# A minibinder for Corynebacterium molybdopterin adenylyltransferase

The target was molybdopterin adenylyltransferase from Corynebacterium: MVDQSLAKNEATRAAVIVSSHRVQTGVKPNHAGALAKEMLAASGYAVDEPRVIGEGRDDVSEALDQALATGARIILISGGTGCGPTDYTPEVAMERIHVRLTGVETQVLLAGLASSSKAGLSRAVIGLTSREPDATLIVTAPSSAGGVRDTLGVVLPLVDSITRKLAGC

The starting design was a 72-residue minibinder: SEEAKEALTKLYNGISIDIKAAQGNLEDIEPEDLAKMSEQEKADAKAMAEGYKKLDAFVKAVYEYLMALLNQ

A model of the two together, with the target as the first chain:
Amino acid sequence: MVDQSLAKNEATRAAVIVSSHRVQTGVKPNHAGALAKEMLAASGYAVDEPRVIGEGRDDVSEALDQALATGARIILISGGTGCGPTDYTPEVAMERIHVRLTGVETQVLLAGLASSSKAGLSRAVIGLTSREPDATLIVTAPSSAGGVRDTLGVVLPLVDSITRKLAGC
Amino acid sequence: SEEAKEALTKLYNGISIDIKAAQGNLEDIEPEDLAKMSEQEKADAKAMAEGYKKLDAFVKAVYEYLMALLNQ
Repeated sequence: MVDQSLAKNEATRAAVIVSSHRVQTGVKPNHAGALAKEMLAASGYAVDEPRVIGEGRDDVSEALDQALATGARIILISGGTGCGPTDYTPEVAMERIHVRLTGVETQVLLAGLASSSKAGLSRAVIGLTSREPDATLIVTAPSSAGGVRDTLGVVLPLVDSITRKLAGC
Repeated sequence: SEEAKEALTKLYNGISIDIKAAQGNLEDIEPEDLAKMSEQEKADAKAMAEGYKKLDAFVKAVYEYLMALLNQ
């Protein structure tokens, strides 16, 4: 019997990581993290409170590894996808991604461009940690609430198809 | 019916997600964009964000009321 744990059920965990100095220090409310949690919960995932971290490679790497260790099957990382001096989320994610979903990344870009020409500045990546049925889907997204909405709005409807592909269907 | 409850919940979730995204964008204006805004434009954005917050609360109340009717 093939494990379809990316599928929506009560036991399937999702994690939300927000990489933002301004959120961490209280200058900015965590709209992106709250929206990500709400969208994932509405899709049937068990989602803890968003984890807010600092910016940069080490903070994102530690948080991503801890989320993987909890057994989360979808991990959303908001922030650190631009071209700034502390923007390393795509690089950290790519160190764990075995199967990159470049077509899904393109769908997200197209959704974002409908709202803002600045969507093209994102270096966000989306991919799977393995080709096994128990793979984790890593989803990186911009720091804005709209960026999270566009990203998860594309990704979440595709999860069942991804799960079937991993099961060999 | 359970189909009606499910459809209502999906509709509510979609509306609420869009409202929260709009509110978040108005409250998360990037510093470089914020620096280009007049004080009136900042006040208008703040008022609009509060309007979306109130709209979300209203939509939630309507959803809860309709769900209560369906559970009778």

The site on the target combined a nonpolar patch at Leu35 and Met39, the nearby His31 and Glu38, a helix beginning at Ala145 and Gly146, and the basic residues Arg22, Lys28, Lys118 and Arg149. The binder met it with its first helix, a loop and the start of its second helix. Nothing was assayed; all structures and effects on binding were computed.

## His31 and the surrounding polar contacts

Taken on its own, E27H appeared to disfavor predicted binding. The binder's Glu27 had rested against the target's His31 and hydrogen-bonded to it, whereas the histidine candidate could not be placed reliably. An imidazole was probably a poor substitute for the flexible acidic side chain.

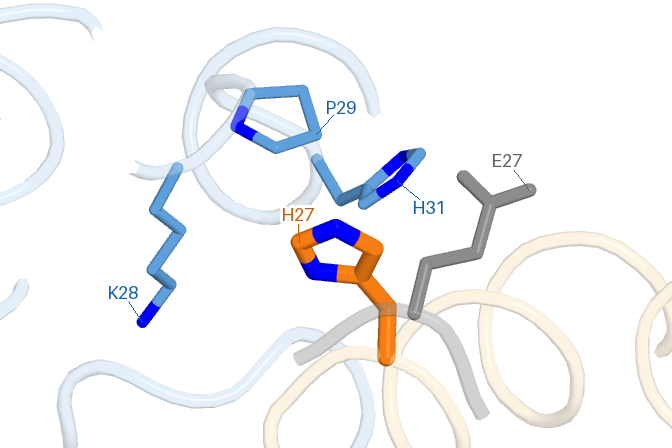
E27H is shown with the old side chain in gray, the new one in orange and target Lys28, Pro29 and His31 in blue. Dashes in these pictures mark polar contacts in a single prediction; the description keeps to bonds found in a majority of the models.

D33H rendered the binder less potent in the prediction than the starting design. Asp33, in the binder's second helix, had formed a salt bridge with target Lys118. A largely neutral histidine could not supply that charge, and no dependable complex emerged.

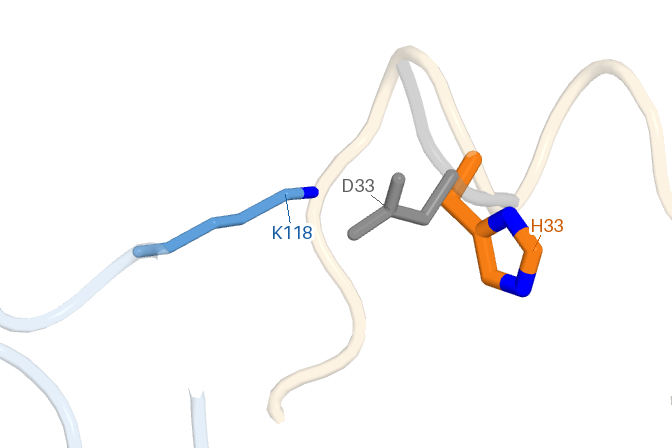
D33H is shown beside target Lys118.

Together, N25H and P31R sharply lowered predicted affinity. The binder's Asn25 had hydrogen-bonded to the backbone of target Gly146, and its Pro31 had lain against target Arg22. Bringing two arginines together may have been repulsive, but the bound arrangement was uncertain and the effects could not be separated.

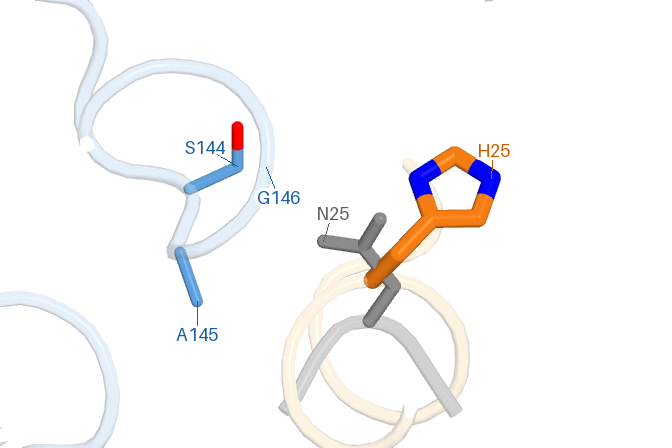
N25H is shown with target Ser144, Ala145 and Gly146.

By itself, E27I appeared to weaken modelled binding, and it left the binder's position in doubt. Isoleucine could not reproduce the glutamate's hydrogen bond to target His31, and nonpolar surface apparently did not compensate.

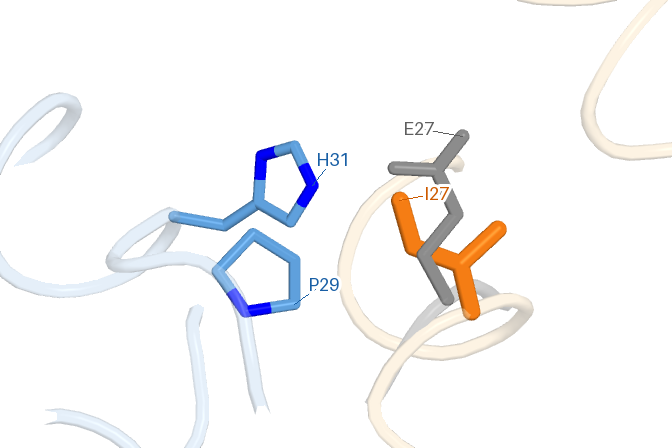
E27I is shown near target Pro29 and His31.

Q23L left the binder's predicted potency about the same. Its Gln23 had only grazed target His31, while leucine settled against the ring. The closer contact brought no evident advantage, so the starting sequence remained the best design so far.

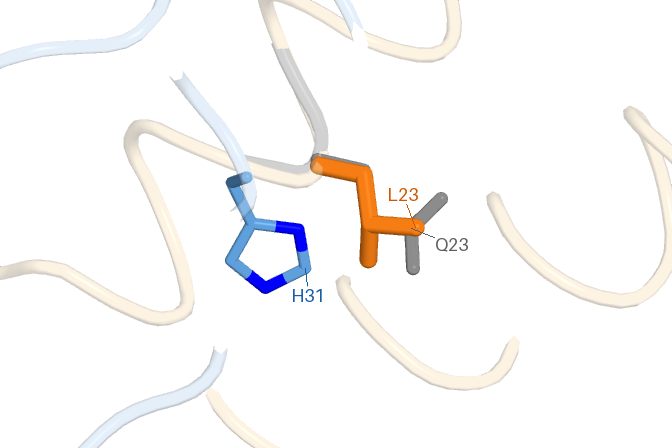
Q23L is shown beside target His31.

## Arg149, the binder's loop and Lys118

The effect of A21D was a steep fall in computed affinity. The binder's small Ala21 had fitted against target Arg149, and the aspartate candidate found no convincing fit. Although an acid beside an arginine looked attractive, the spot may have been too confined for a carboxylate.

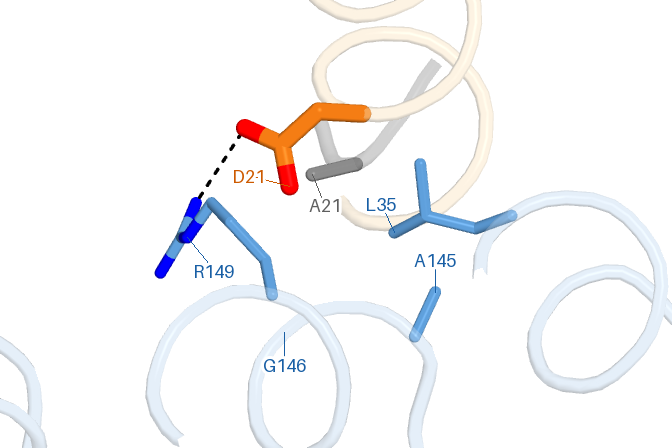
A21D is shown among target Leu35, Ala145, Gly146 and Arg149.

Taken as a pair, E27D and D28S appeared to disfavor predicted binding. The first change shortened the acid that had reached target His31, and the second removed the loop aspartate lying against target Lys28. Either reach or charge might have mattered, but no reliable structure distinguished them.

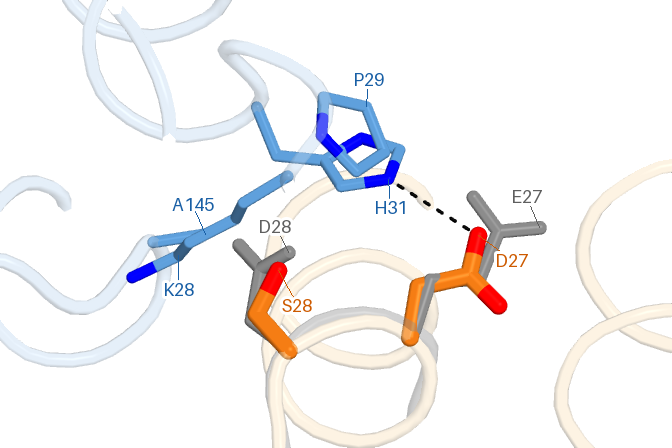
E27D and D28S are shown with target Lys28, Pro29, His31 and Ala145.

E27H with D28V rendered the binder far less potent in the model, with no settled binding mode. Since E27H alone had cost less, valine probably added to the damage, perhaps by removing negative charge from beside target Lys28.

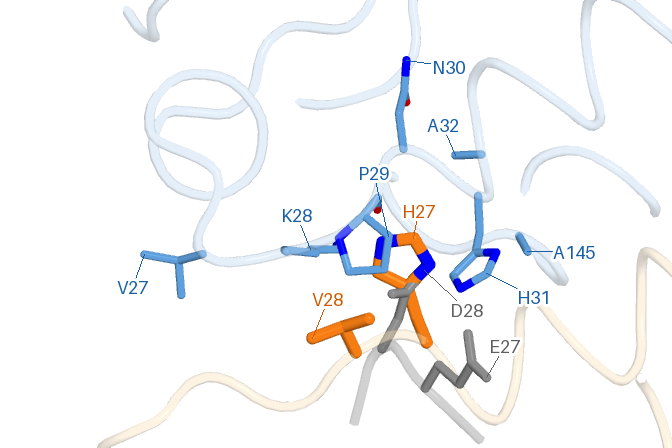
E27H and D28V are laid onto the earlier design's pose, near target Lys28, Pro29, His31 and Ala145.

E30T greatly lowered expected affinity. Glu30, in the binder's loop, had held no steady contact with the target, and the threonine candidate could not be positioned with confidence. The contacts did not explain this loss.

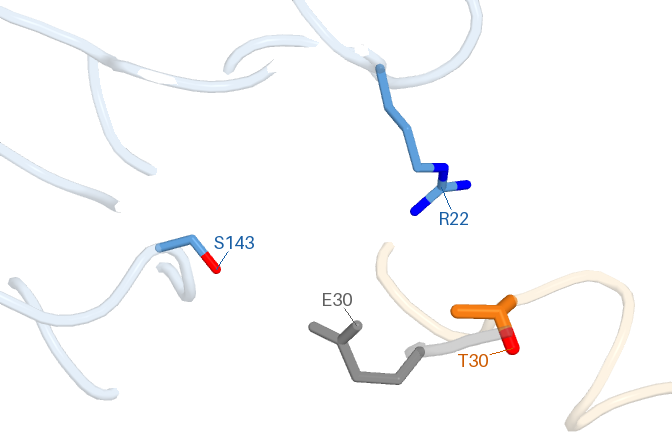
E30T is shown with target Arg22 and Ser143.

In combination, D18Q and A21E appeared strongly to disfavor modelled binding. The binder gave up both the Asp18 salt bridge to target Arg149 and the small Ala21 resting on that arginine, and no clear complex formed. Moving the acid along the helix evidently failed to replace this arrangement.

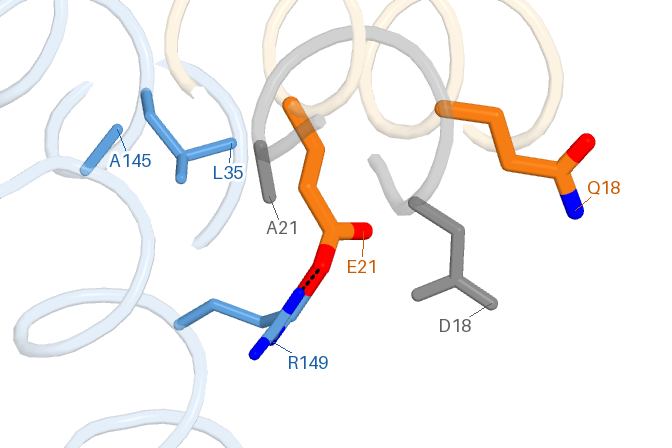
D18Q and A21E are shown with target Leu35, Ala145 and Arg149.

D33W reduced the binder's predicted potency and left its placement uncertain. Tryptophan, like histidine before it, could not form the salt bridge to target Lys118, which suggested that charge served this position better than a ring. The starting sequence was still the best design so far.

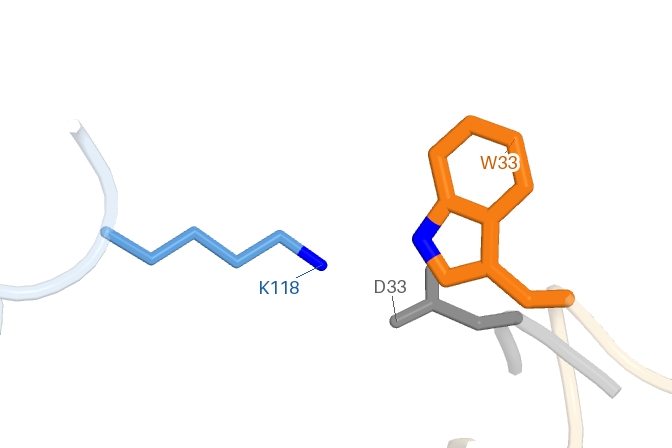
D33W is shown beside target Lys118.

## The backbone at Ala145 and Gly146

What N25L did was to lower computed affinity severely. Leucine had no polar side-chain group to continue the asparagine's hydrogen bond to the backbone of target Gly146. No trustworthy structure resulted, but covering polar backbone without giving it a partner was a plausible cost.

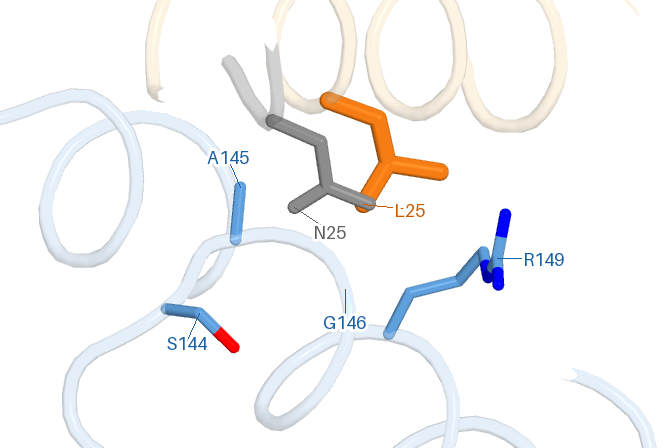
N25L is shown with target Ser144, Ala145, Gly146 and Arg149.

Taken on its own, N25D appeared to favor predicted binding greatly, and this candidate became the best design so far. Where asparagine had hydrogen-bonded to the target backbone at Gly146, aspartate engaged Ala145 as well. The first turn of a helix exposes NH groups and carries partial positive charge, so a carboxylate probably capped it better than an amide had.

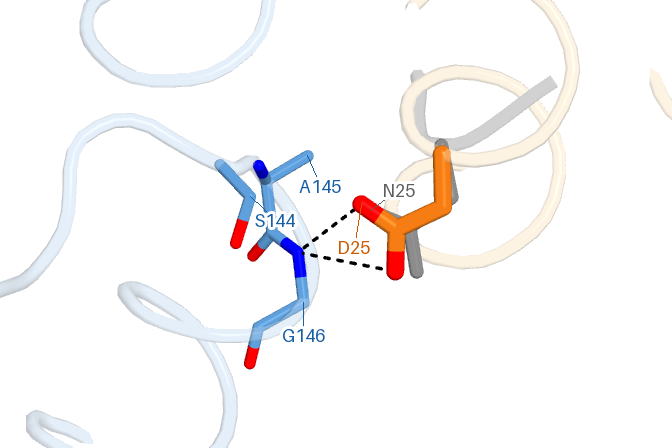
N25D is shown with target Ser144, Ala145 and Gly146.

## The face of the binder's first helix

G24T, made on the N25D design, rendered the binder far less potent in the prediction. Its Gly24 had made only glancing contact with target His31 and Ala145, and the threonine candidate had no well-defined placement. Branching close to the backbone may have strained the helix or fitted the gap poorly.

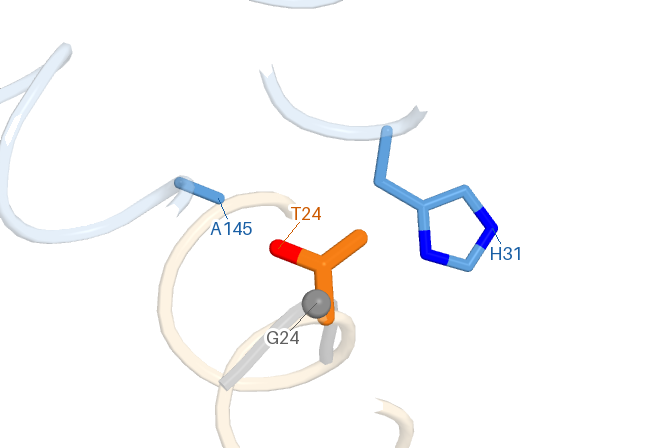
G24T is shown with target His31 and Ala145.

The joint effect of N13H and D18I was to lower predicted affinity. The binder's His13 kept the asparagine's contact with target Ala42 and added packing and a hydrogen bond with target Glu38, to which binder Ser16 also regained a hydrogen bond. Its Ile18, however, made no lasting contact. Losing the salt bridge to target Arg149 probably outweighed the gains, and the candidate was set aside.

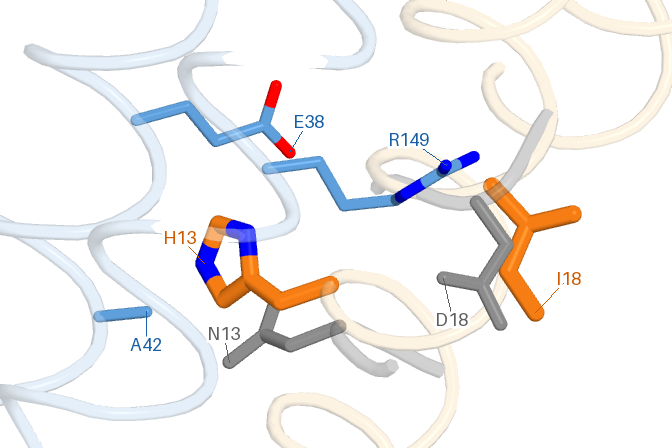
N13H and D18I are shown with target Glu38, Ala42 and Arg149.

Taken together, N13H and G24Y appeared strongly to favor modelled binding, and both joined N25D in the best design so far. The binder's Tyr24 lay against target His31 and Ala145, which glycine had scarcely reached, while its His13 lost the contact with target Ala42 and found no steady partner. That pointed to the tyrosine, perhaps through a flat ring that threonine lacked, although neither change was tested alone.

Neighboring contacts shifted too. Binder Ile17 reached target Glu38, binder Asp28 hydrogen-bonded to target His31, and binder Glu30 formed a salt bridge with target Arg22. In exchange, the binder lost the packing of its Lys20 on Glu38, the hydrogen bond from its Glu27 to His31 and the salt bridge from its Glu32 to target Lys118.

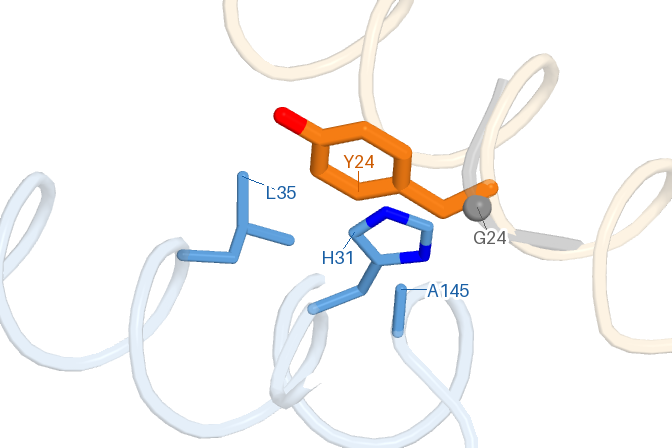
G24Y is shown with target His31, Leu35 and Ala145.

A21V with E27Q rendered that design less potent in the prediction, and neither change was kept. The binder's Val21 touched target Ala145 and Gly146 as well as Arg149, its Gln27 stayed against target His31, and its Lys20 again leaned on target Glu38. However, binder Asp25 lost its hydrogen bond to Ala145, and binder Glu30 lost a salt bridge to target Lys28. Valine may have crowded the helix cap, though the charge removed by E27Q could also have mattered.

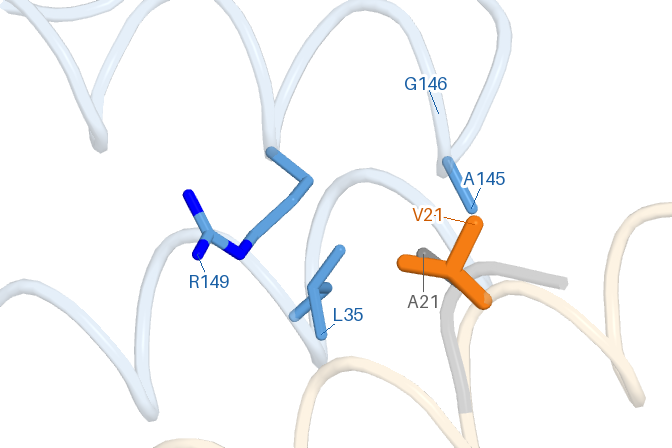
A21V is shown among target Leu35, Ala145, Gly146 and Arg149.

## The interface as a whole

The best design overall carried N13H, G24Y and N25D and was predicted to bind far better than the start: SEEAKEALTKLYHGISIDIKAAQYDLEDIEPEDLAKMSEQEKADAKAMAEGYKKLDAFVKAVYEYLMALLNQ

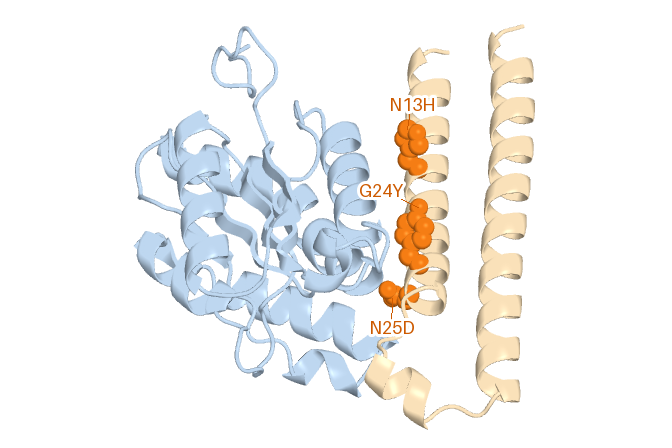
The whole final complex is shown with the target in pale blue, the binder in pale orange and the side chains that differ from the start as orange spheres.

The predictions favored an aspartate at binder position 25, facing the target backbone at Ala145 and Gly146, with a small alanine at position 21. They also favored Tyr24 against target His31 and Ala145, though only its pairing with His13 was examined. Around this center, the binder's acids met the target's basic and polar groups: Asp18 faced Arg149, Glu27 faced His31, Asp28 faced Lys28 and His31, Glu30 faced Arg22 and Lys28, and Asp33 faced Lys118. Binder Ile17 covered the nonpolar patch, Lys20 paired with target Glu38 and Pro31 rested on target Arg22, but none of these was varied alone.

The predictions disfavored replacing those acids, putting leucine at binder position 25 or threonine at 24, and every candidate that enlarged Ala21. Extra contact or negative charge was not enough in itself: an added acid helped predicted binding where it met exposed backbone at the start of the target helix, and harmed it just one turn away along the binder.